User: The target is a peptidase A2 domain-containing protein, possibly just one domain of it: MAITFKYKSIKRPGGNIVKTPSIPITLHGNSEINIEVIALLDTGADLSVIPQDIAELLNIDLTGEKDKSRGIGGEVNIINTKISINLKKGHESYDFEIPVQVILGDGKIPVILGRKGFFDKFKITFDQANEKVSLKRHTRLNY

The starting binder is a nanobody: QVQLQESGGGLVQPGGSLRLSCAASGTNFDGKSMGWYRQAPGKERELVASITKEGLTAYAESVEGRFTISRDNVKNTLYLQMNSLKPEDTAMYYCRDFRYDSWGQGTQVTVSS

Computed backbone of the complex, before any changes:
Amino acid sequence: MAITFKYKSIKRPGGNIVKTPSIPITLHGNSEINIEVIALLDTGADLSVIPQDIAELLNIDLTGEKDKSRGIGGEVNIINTKISINLKKGHESYDFEIPVQVILGDGKIPVILGRKGFFDKFKITFDQANEKVSLKRHTRLNY
Amino acid sequence: QVQLQESGGGLVQPGGSLRLSCAASGTNFDGKSMGWYRQAPGKERELVASITKEGLTAYAESVEGRFTISRDNVKNTLYLQMNSLKPEDTAMYYCRDFRYDSWGQGTQVTVSS
Repeated sequence: MAITFKYKSIKRPGGNIVKTPSIPITLHGNSEINIEVIALLDTGADLSVIPQDIAELLNIDLTGEKDKSRGIGGEVNIINTKISINLKKGHESYDFEIPVQVILGDGKIPVILGRKGFFDKFKITFDQANEKVSLKRHTRLNY
Repeated sequence: QVQLQESGGGLVQPGGSLRLSCAASGTNFDGKSMGWYRQAPGKERELVASITKEGLTAYAESVEGRFTISRDNVKNTLYLQMNSLKPEDTAMYYCRDFRYDSWGQGTQVTVSS
């Protein structure tokens, strides 16, 4: 069964409002800390991303090995880790663990759901004309 | 350098309320995620509530619905409103600035009849 979300409005610098394919998810941190966030579905991202301030809210260990990630804007410092998430609507509820990059620094970055660990679990339909996104869990595990 | 000082602890009966304050001084409060931790005797410190500078909050399940974290960025003060207190909330409570690994001195909360 597919679950459907309306796009979410965000305000860009300069005052423009943009509708994005963003969905509510629950992030599970350490020590039974949970937070609901609006996460952007980003087909251009290999990995899911959370900003440092969200990782701190969740009490995620940021003392581990730091690495660098390259994007269009250049290199940023990151910590590779995993996080448990819940996606639910109505009677549908999905729990799973995904790899994430914690982006270090003060930048304002949304929570982003990328391809690895998330997109490969769903058939995702973006209906831009109706400003809706639908997710249907794959019933087939492989080929 | 950031200095943190907690206040507002005390002895309270079960079901009571307390409001903790954490005054911050130094150059860095306004850019930071802040949190309240507690440590009961013989236990490790545990995070009970956290907040970003924009006001996004998170709570441990054990306190959700009873505790409210807030901040006043003009006064550089972090707050924890604690309602419906239980004996298991008895602990030393600390505020923390996640960026500088800075802790306050702590304030004791004791919930006992």

How does it sit?

Reply: Numbering sequentially along each chain, the binder's CDR2 covers target Ile35 and Leu57. Binder Ser33 and Phe98 meet target Glu56, framework Tyr37 and Leu47 meet target Asn59, and binder Arg99 pairs with target Asp106. All structures and binding effects here are computed, not measured. Each variant is compared with the reference, the best design so far.

User: What does K53S do? Binder Lys53 has no steady contact.

Reply: Computed binding is about unchanged, so the reference stays. The serine hydrogen-bonds to target Lys108, but binder Leu56 loses target Ile35, which may offset the gain.

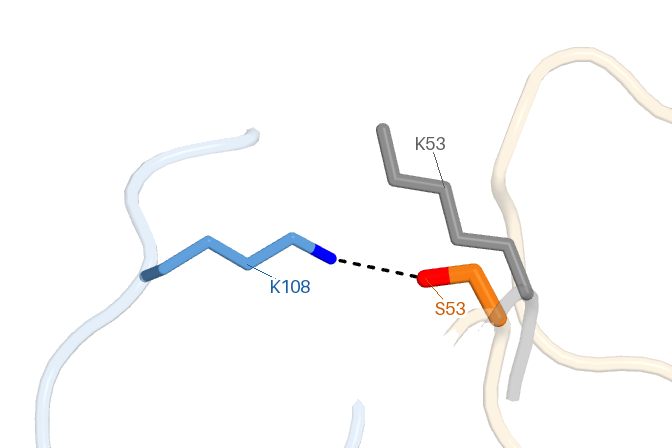
K53S near target Lys108, with the old side chain gray, the new one orange and the target blue. The close-ups each come from a single predicted structure, whose polar contacts are dashed; the text follows the consensus of the predictions, so the two can differ.

User: And I51F/F98H? Binder Ile51 grazes target Leu57, and Phe98 rests on target Glu56.

Reply: This variant ranks far lower and has no reliable pose. Either the added bulk at 51 or the more polar ring at 98 could be responsible.

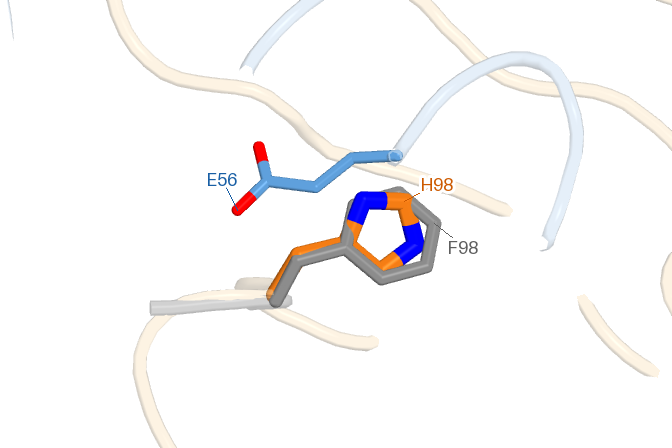
F98H near target Glu56, with the variant laid onto the earlier pose.

User: What about L56F, where the leucine lies against target Ile35 and Leu57?

Reply: Computed binding goes down. The placement is uncertain, but a rigid ring may fit these aliphatic side chains less well than leucine.

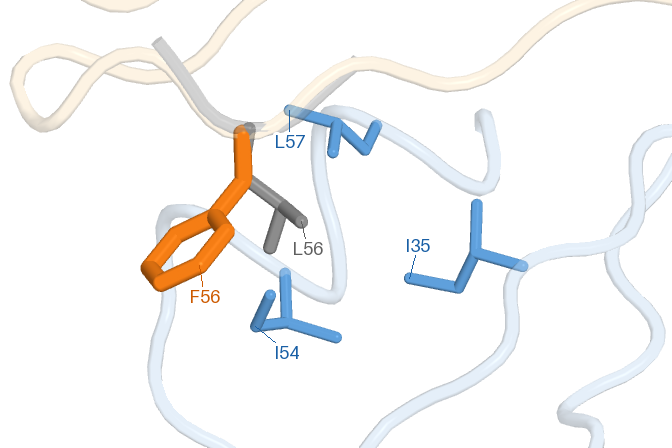
L56F with target Ile35, Ile54 and Leu57.

User: F98L/R99T replaces the ring on target Glu56 and the salt bridge to target Asp106. What follows?

Reply: The predicted effect is negative, and no dependable pose emerges. Losing the charge pair is a plausible cause, though the substitutions cannot be separated.

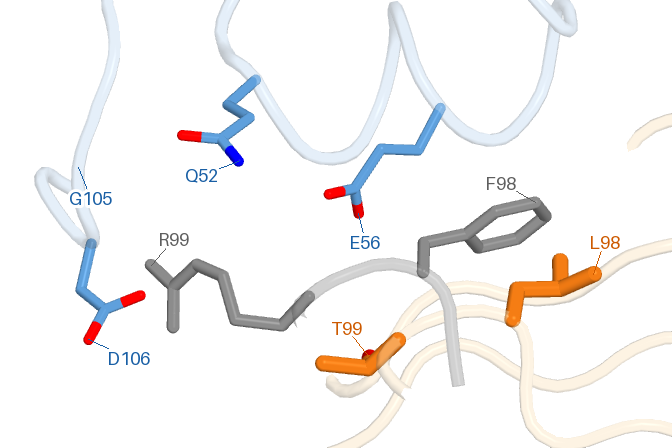
F98L/R99T near target Glu56 and Asp106.

User: How does R99K alone fare, at that same bridge to target Asp106?

Reply: It is predicted to impair binding, with the pose unresolved. Positive charge alone seems insufficient; arginine's reach and multiple hydrogen-bond donors may matter.

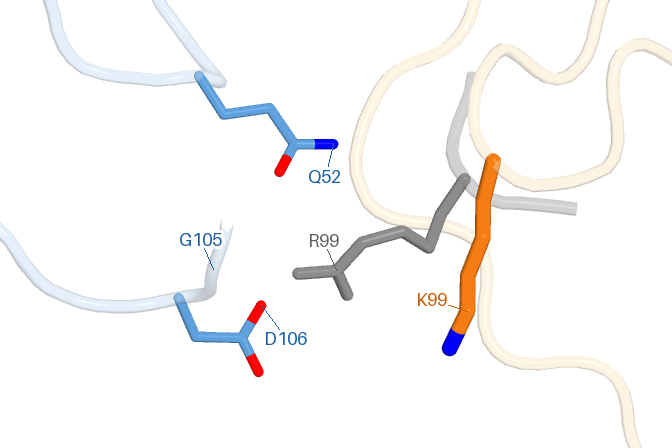
R99K near target Gln52, Gly105 and Asp106.

User: Binder Thr57 only brushes target Ile35. What happens with T57I?

Reply: The variant ranks higher and becomes the reference. Isoleucine touches target Ile35 just as lightly, so the contacts do not explain the gain.

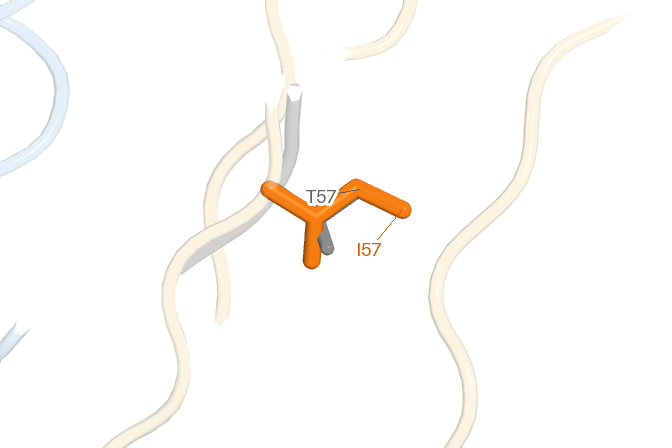
T57I, with no target residue close enough to draw.

User: What about K32S/S33T? Binder Lys32 leans on target Asp106, while Ser33 touches and hydrogen-bonds to target Glu56.

Reply: Computed binding goes up, and both are carried forward. Binder Ser32 has no steady contact, and Thr33 keeps the serine's interactions. Binder Ala58 gains packing on target Leu57, while other contacts go, including a bridge from binder Arg99 to target Glu56. The pair may help the loops settle, but neither can be credited alone.

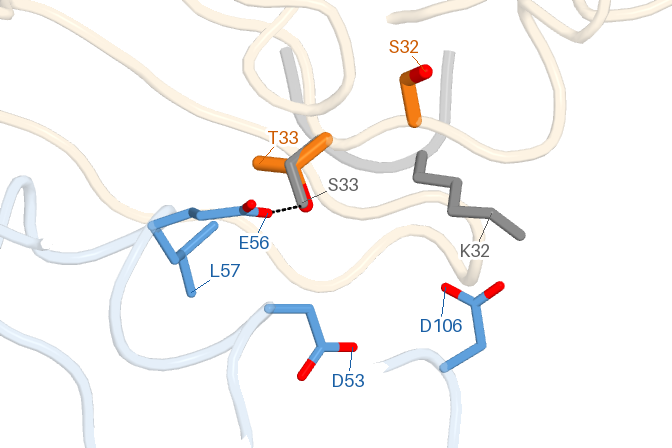
K32S/S33T near target Asp53, Glu56, Leu57 and Asp106.

User: And Y59K/R99Y? Binder Tyr59 skims target Glu32, Ile33 and Asn34, and Arg99 pairs with target Asp106.

Reply: The predicted effect is strongly negative, with no trustworthy pose. Removing the arginine probably contributes, as R99K suggests, though Y59K may also cost something.

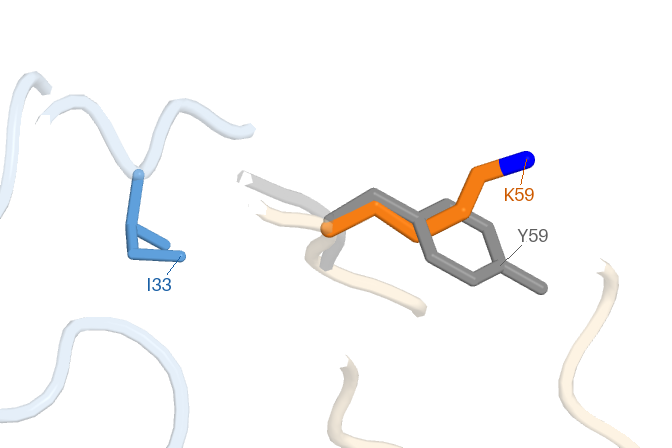
Y59K beside target Ile33.

User: What does T52N/K53S do? Binder Thr52 sits against target Asp53 and Leu57, and Lys53 now grazes target Asp106.

Reply: It is predicted to improve binding and becomes the reference. Binder Asn52 hydrogen-bonds to target Asp53 while still touching target Leu57. Binder Ser53 brushes target Lys108, and binder Glu54 gains a salt bridge to that lysine. Since K53S alone was neutral earlier, the asparagine is the likelier contributor, although the two may cooperate.

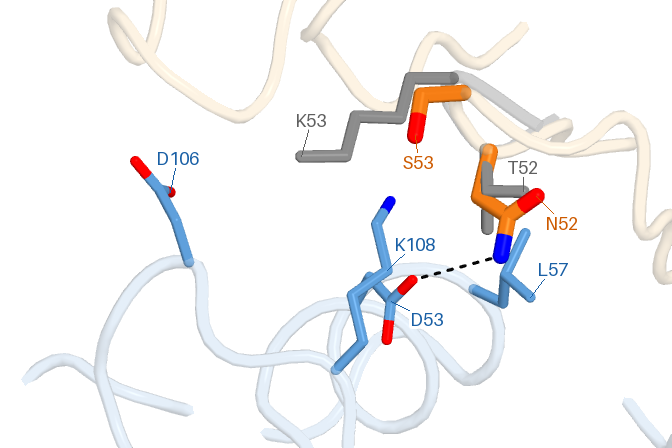
T52N/K53S with target Asp53, Leu57, Asp106 and Lys108.

User: How about S50P/F98L? Binder Ser50 touches target Leu57 and hydrogen-bonds to its backbone; Phe98 lies on target Glu56.

Reply: This one ranks lower. Both new residues keep their packing partners, but proline cannot make the hydrogen bond, and binder Leu56 loses target Ile35. Those losses, or the missing ring, may outweigh a regained bridge from binder Arg99 to target Glu56.

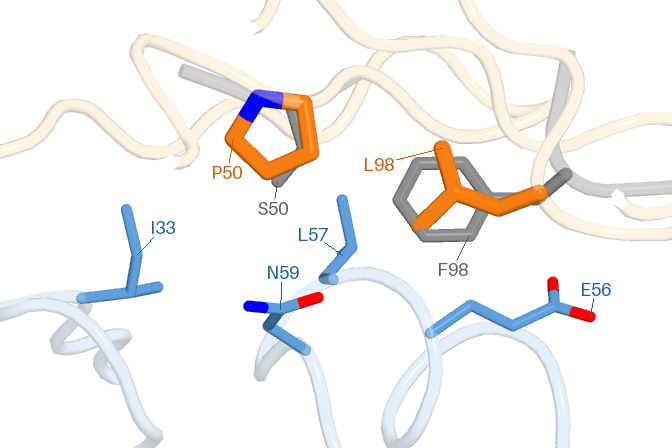
S50P/F98L near target Ile33, Glu56, Leu57 and Asn59.

User: What happens with L56D, at the leucine covering target Ile35 and Leu57?

Reply: Computed binding goes down. The aspartate makes only glancing contact with target Ile35, Ile54 and Leu57. A short, charged group probably suits this greasy patch poorly; together with L56F, this suggests both shape and hydrophobicity count.

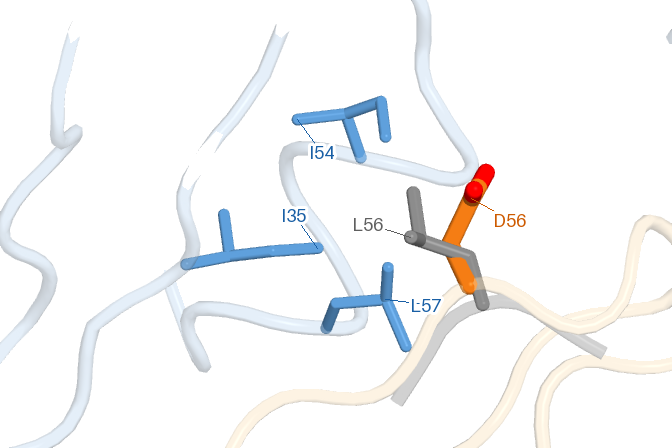
L56D with target Ile35, Ile54 and Leu57.

User: And S50R/I57V? Binder Ser50 bonds to the backbone of target Leu57, and Ile57 brushes target Ile35.

Reply: The variant ranks far lower and cannot be placed with confidence. Arginine may be too large for the serine's spot, though the valine's share is unknown.

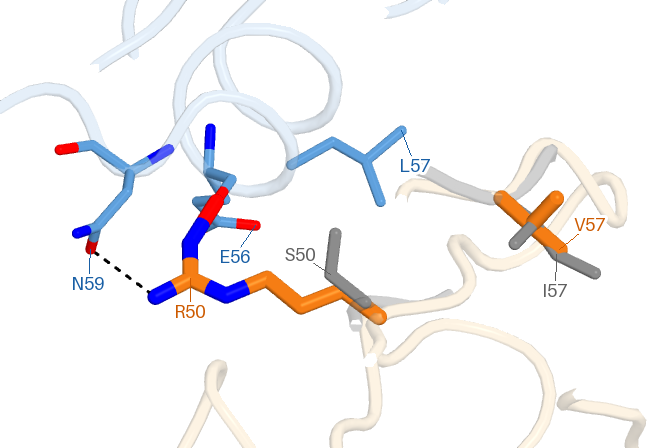
S50R/I57V near target Glu56, Leu57 and Asn59.

User: Binder Asn52 bonds to target Asp53 and touches target Leu57. What does N52I do?

Reply: Computed binding drops sharply, and the pose becomes uncertain. Isoleucine offers the carboxylate no hydrogen bond, so this position probably needs a polar side chain.

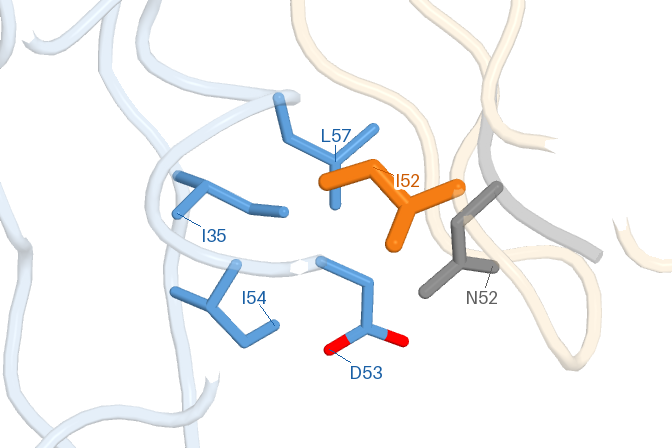
N52I near target Asp53 and Leu57, with the variant laid onto the earlier pose.

User: What about I51V/N52Y, changing that asparagine and the isoleucine that grazes target Leu57?

Reply: It is predicted to impair binding severely. The nanobody docks differently, with its Tyr52 on target Leu40, Pro110 and Ile112, and its Val51 making no steady contact. The tyrosine may be too bulky for the original site, though it is not tested alone.

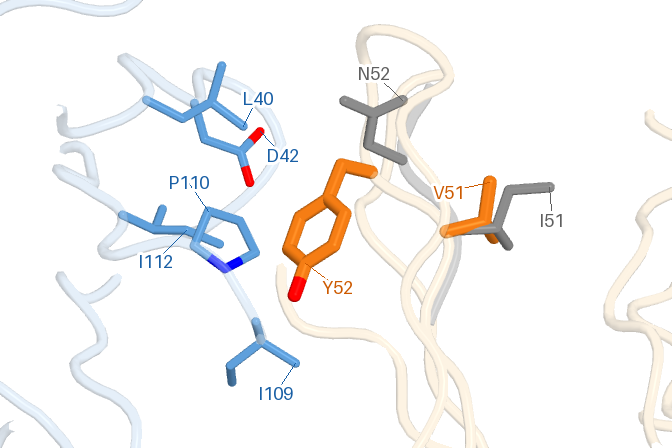
I51V/N52Y near target Leu40, Pro110 and Ile112, with the old binder laid onto the new pose.

User: How does S53K/E54D fare? Binder Ser53 brushes target Lys108, and Glu54 forms a salt bridge with it.

Reply: It ranks about level, and the reference stays. Binder Lys53 pairs with target Asp53, while binder Asp54 loses the lysine and lies near that same target acid. The new bridge may compensate for the lost one and the repulsion.

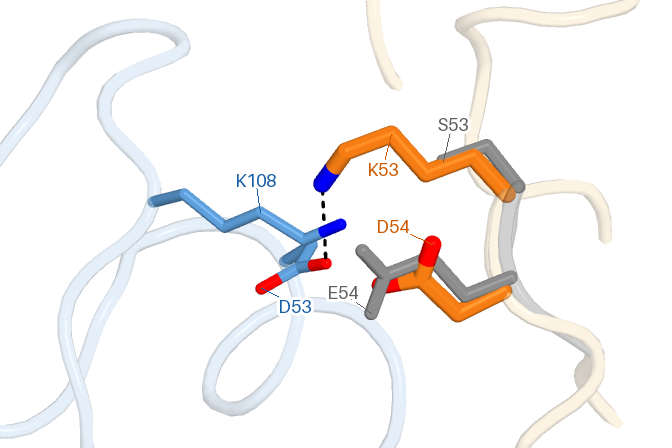
S53K/E54D with target Asp53 and Lys108.

User: And E54W/F98R? Binder Glu54 pairs with target Lys108, and Phe98 rests on target Glu56.

Reply: The predicted effect is negative. Binder Arg98 keeps the packing and hydrogen-bonds to the backbone of target Ile60. Binder Trp54 bonds to target Asp53, but Asn52 loses its own bond to that residue, and the bridge to target Lys108 goes. These losses may outweigh the additions.

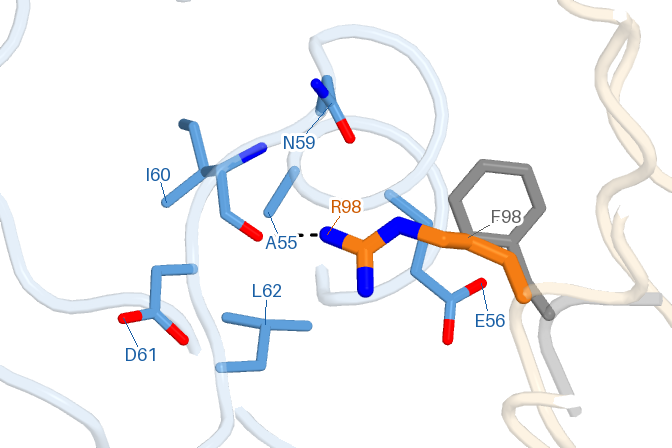
F98R near target Glu56, Asn59 and Ile60.

User: What does E54Q/A58Y do? Binder Glu54 pairs with target Lys108, and Ala58 nestles against target Ile35 and Leu57.

Reply: Computed binding goes down steeply, and the pose shifts. Binder Gln54 bonds to target Asp53 and still touches target Lys108, while binder Tyr58 moves onto target Ile33. Binder Tyr37 and Leu47 both lose target Asn59. The large ring may pry the surfaces apart, though the lost charge could contribute.

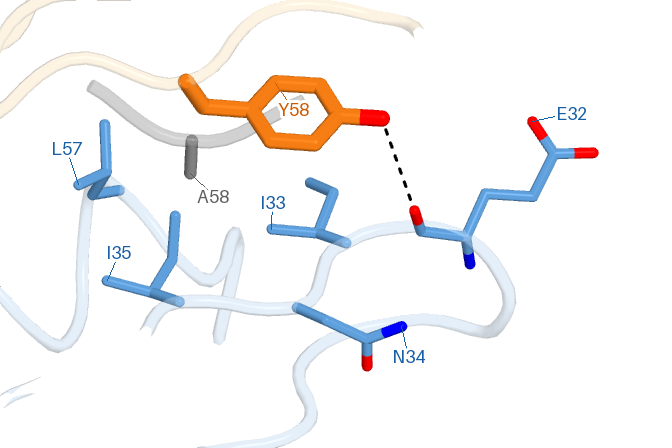
A58Y with target Ile33, Ile35 and Leu57.

User: Which design is best overall?

Reply: The one carrying K32S/S33T/T52N/K53S/T57I, which ranks far higher than the start and has a moderately confident predicted interface: QVQLQESGGGLVQPGGSLRLSCAASGTNFDGSTMGWYRQAPGKERELVASINSEGLIAYAESVEGRFTISRDNVKNTLYLQMNSLKPEDTAMYYCRDFRYDSWGQGTQVTVSS

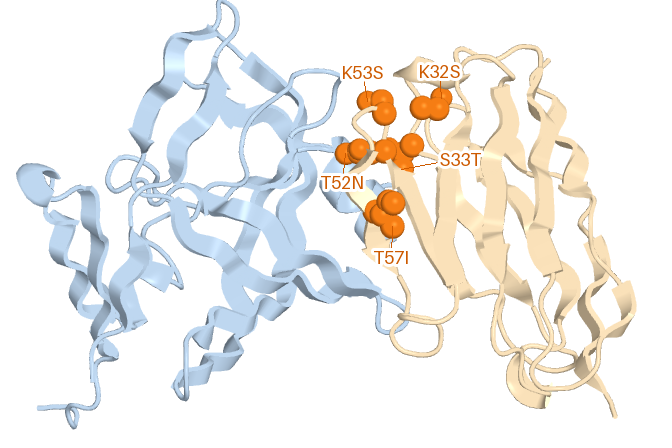
The final complex, target pale blue and binder pale orange, with side chains that differ from the start as orange spheres.

User: What does this target want from a binder?

Reply: The predictions favor close-fitting aliphatic cover over target Ile35 and Leu57, supplied by binder Leu56 and a small Ala58. Around it they favor compact hydrogen-bonding residues: binder Asn52 for target Asp53, Ser50 for the backbone of target Leu57, and Thr33 for target Glu56. Binder Arg99 suits target Asp106, and framework Tyr37 and Leu47 hold target Asn59. Binder Ile57 is preferred to threonine for unclear reasons, while positions 53 and 54 tolerate a different charge arrangement.

The predictions disfavor phenylalanine or aspartate at binder position 56, isoleucine at 52 and even lysine at 99. On evidence from paired substitutions only, they also argue against bulky residues at binder positions 50, 52 and 58, and against replacing binder Phe98.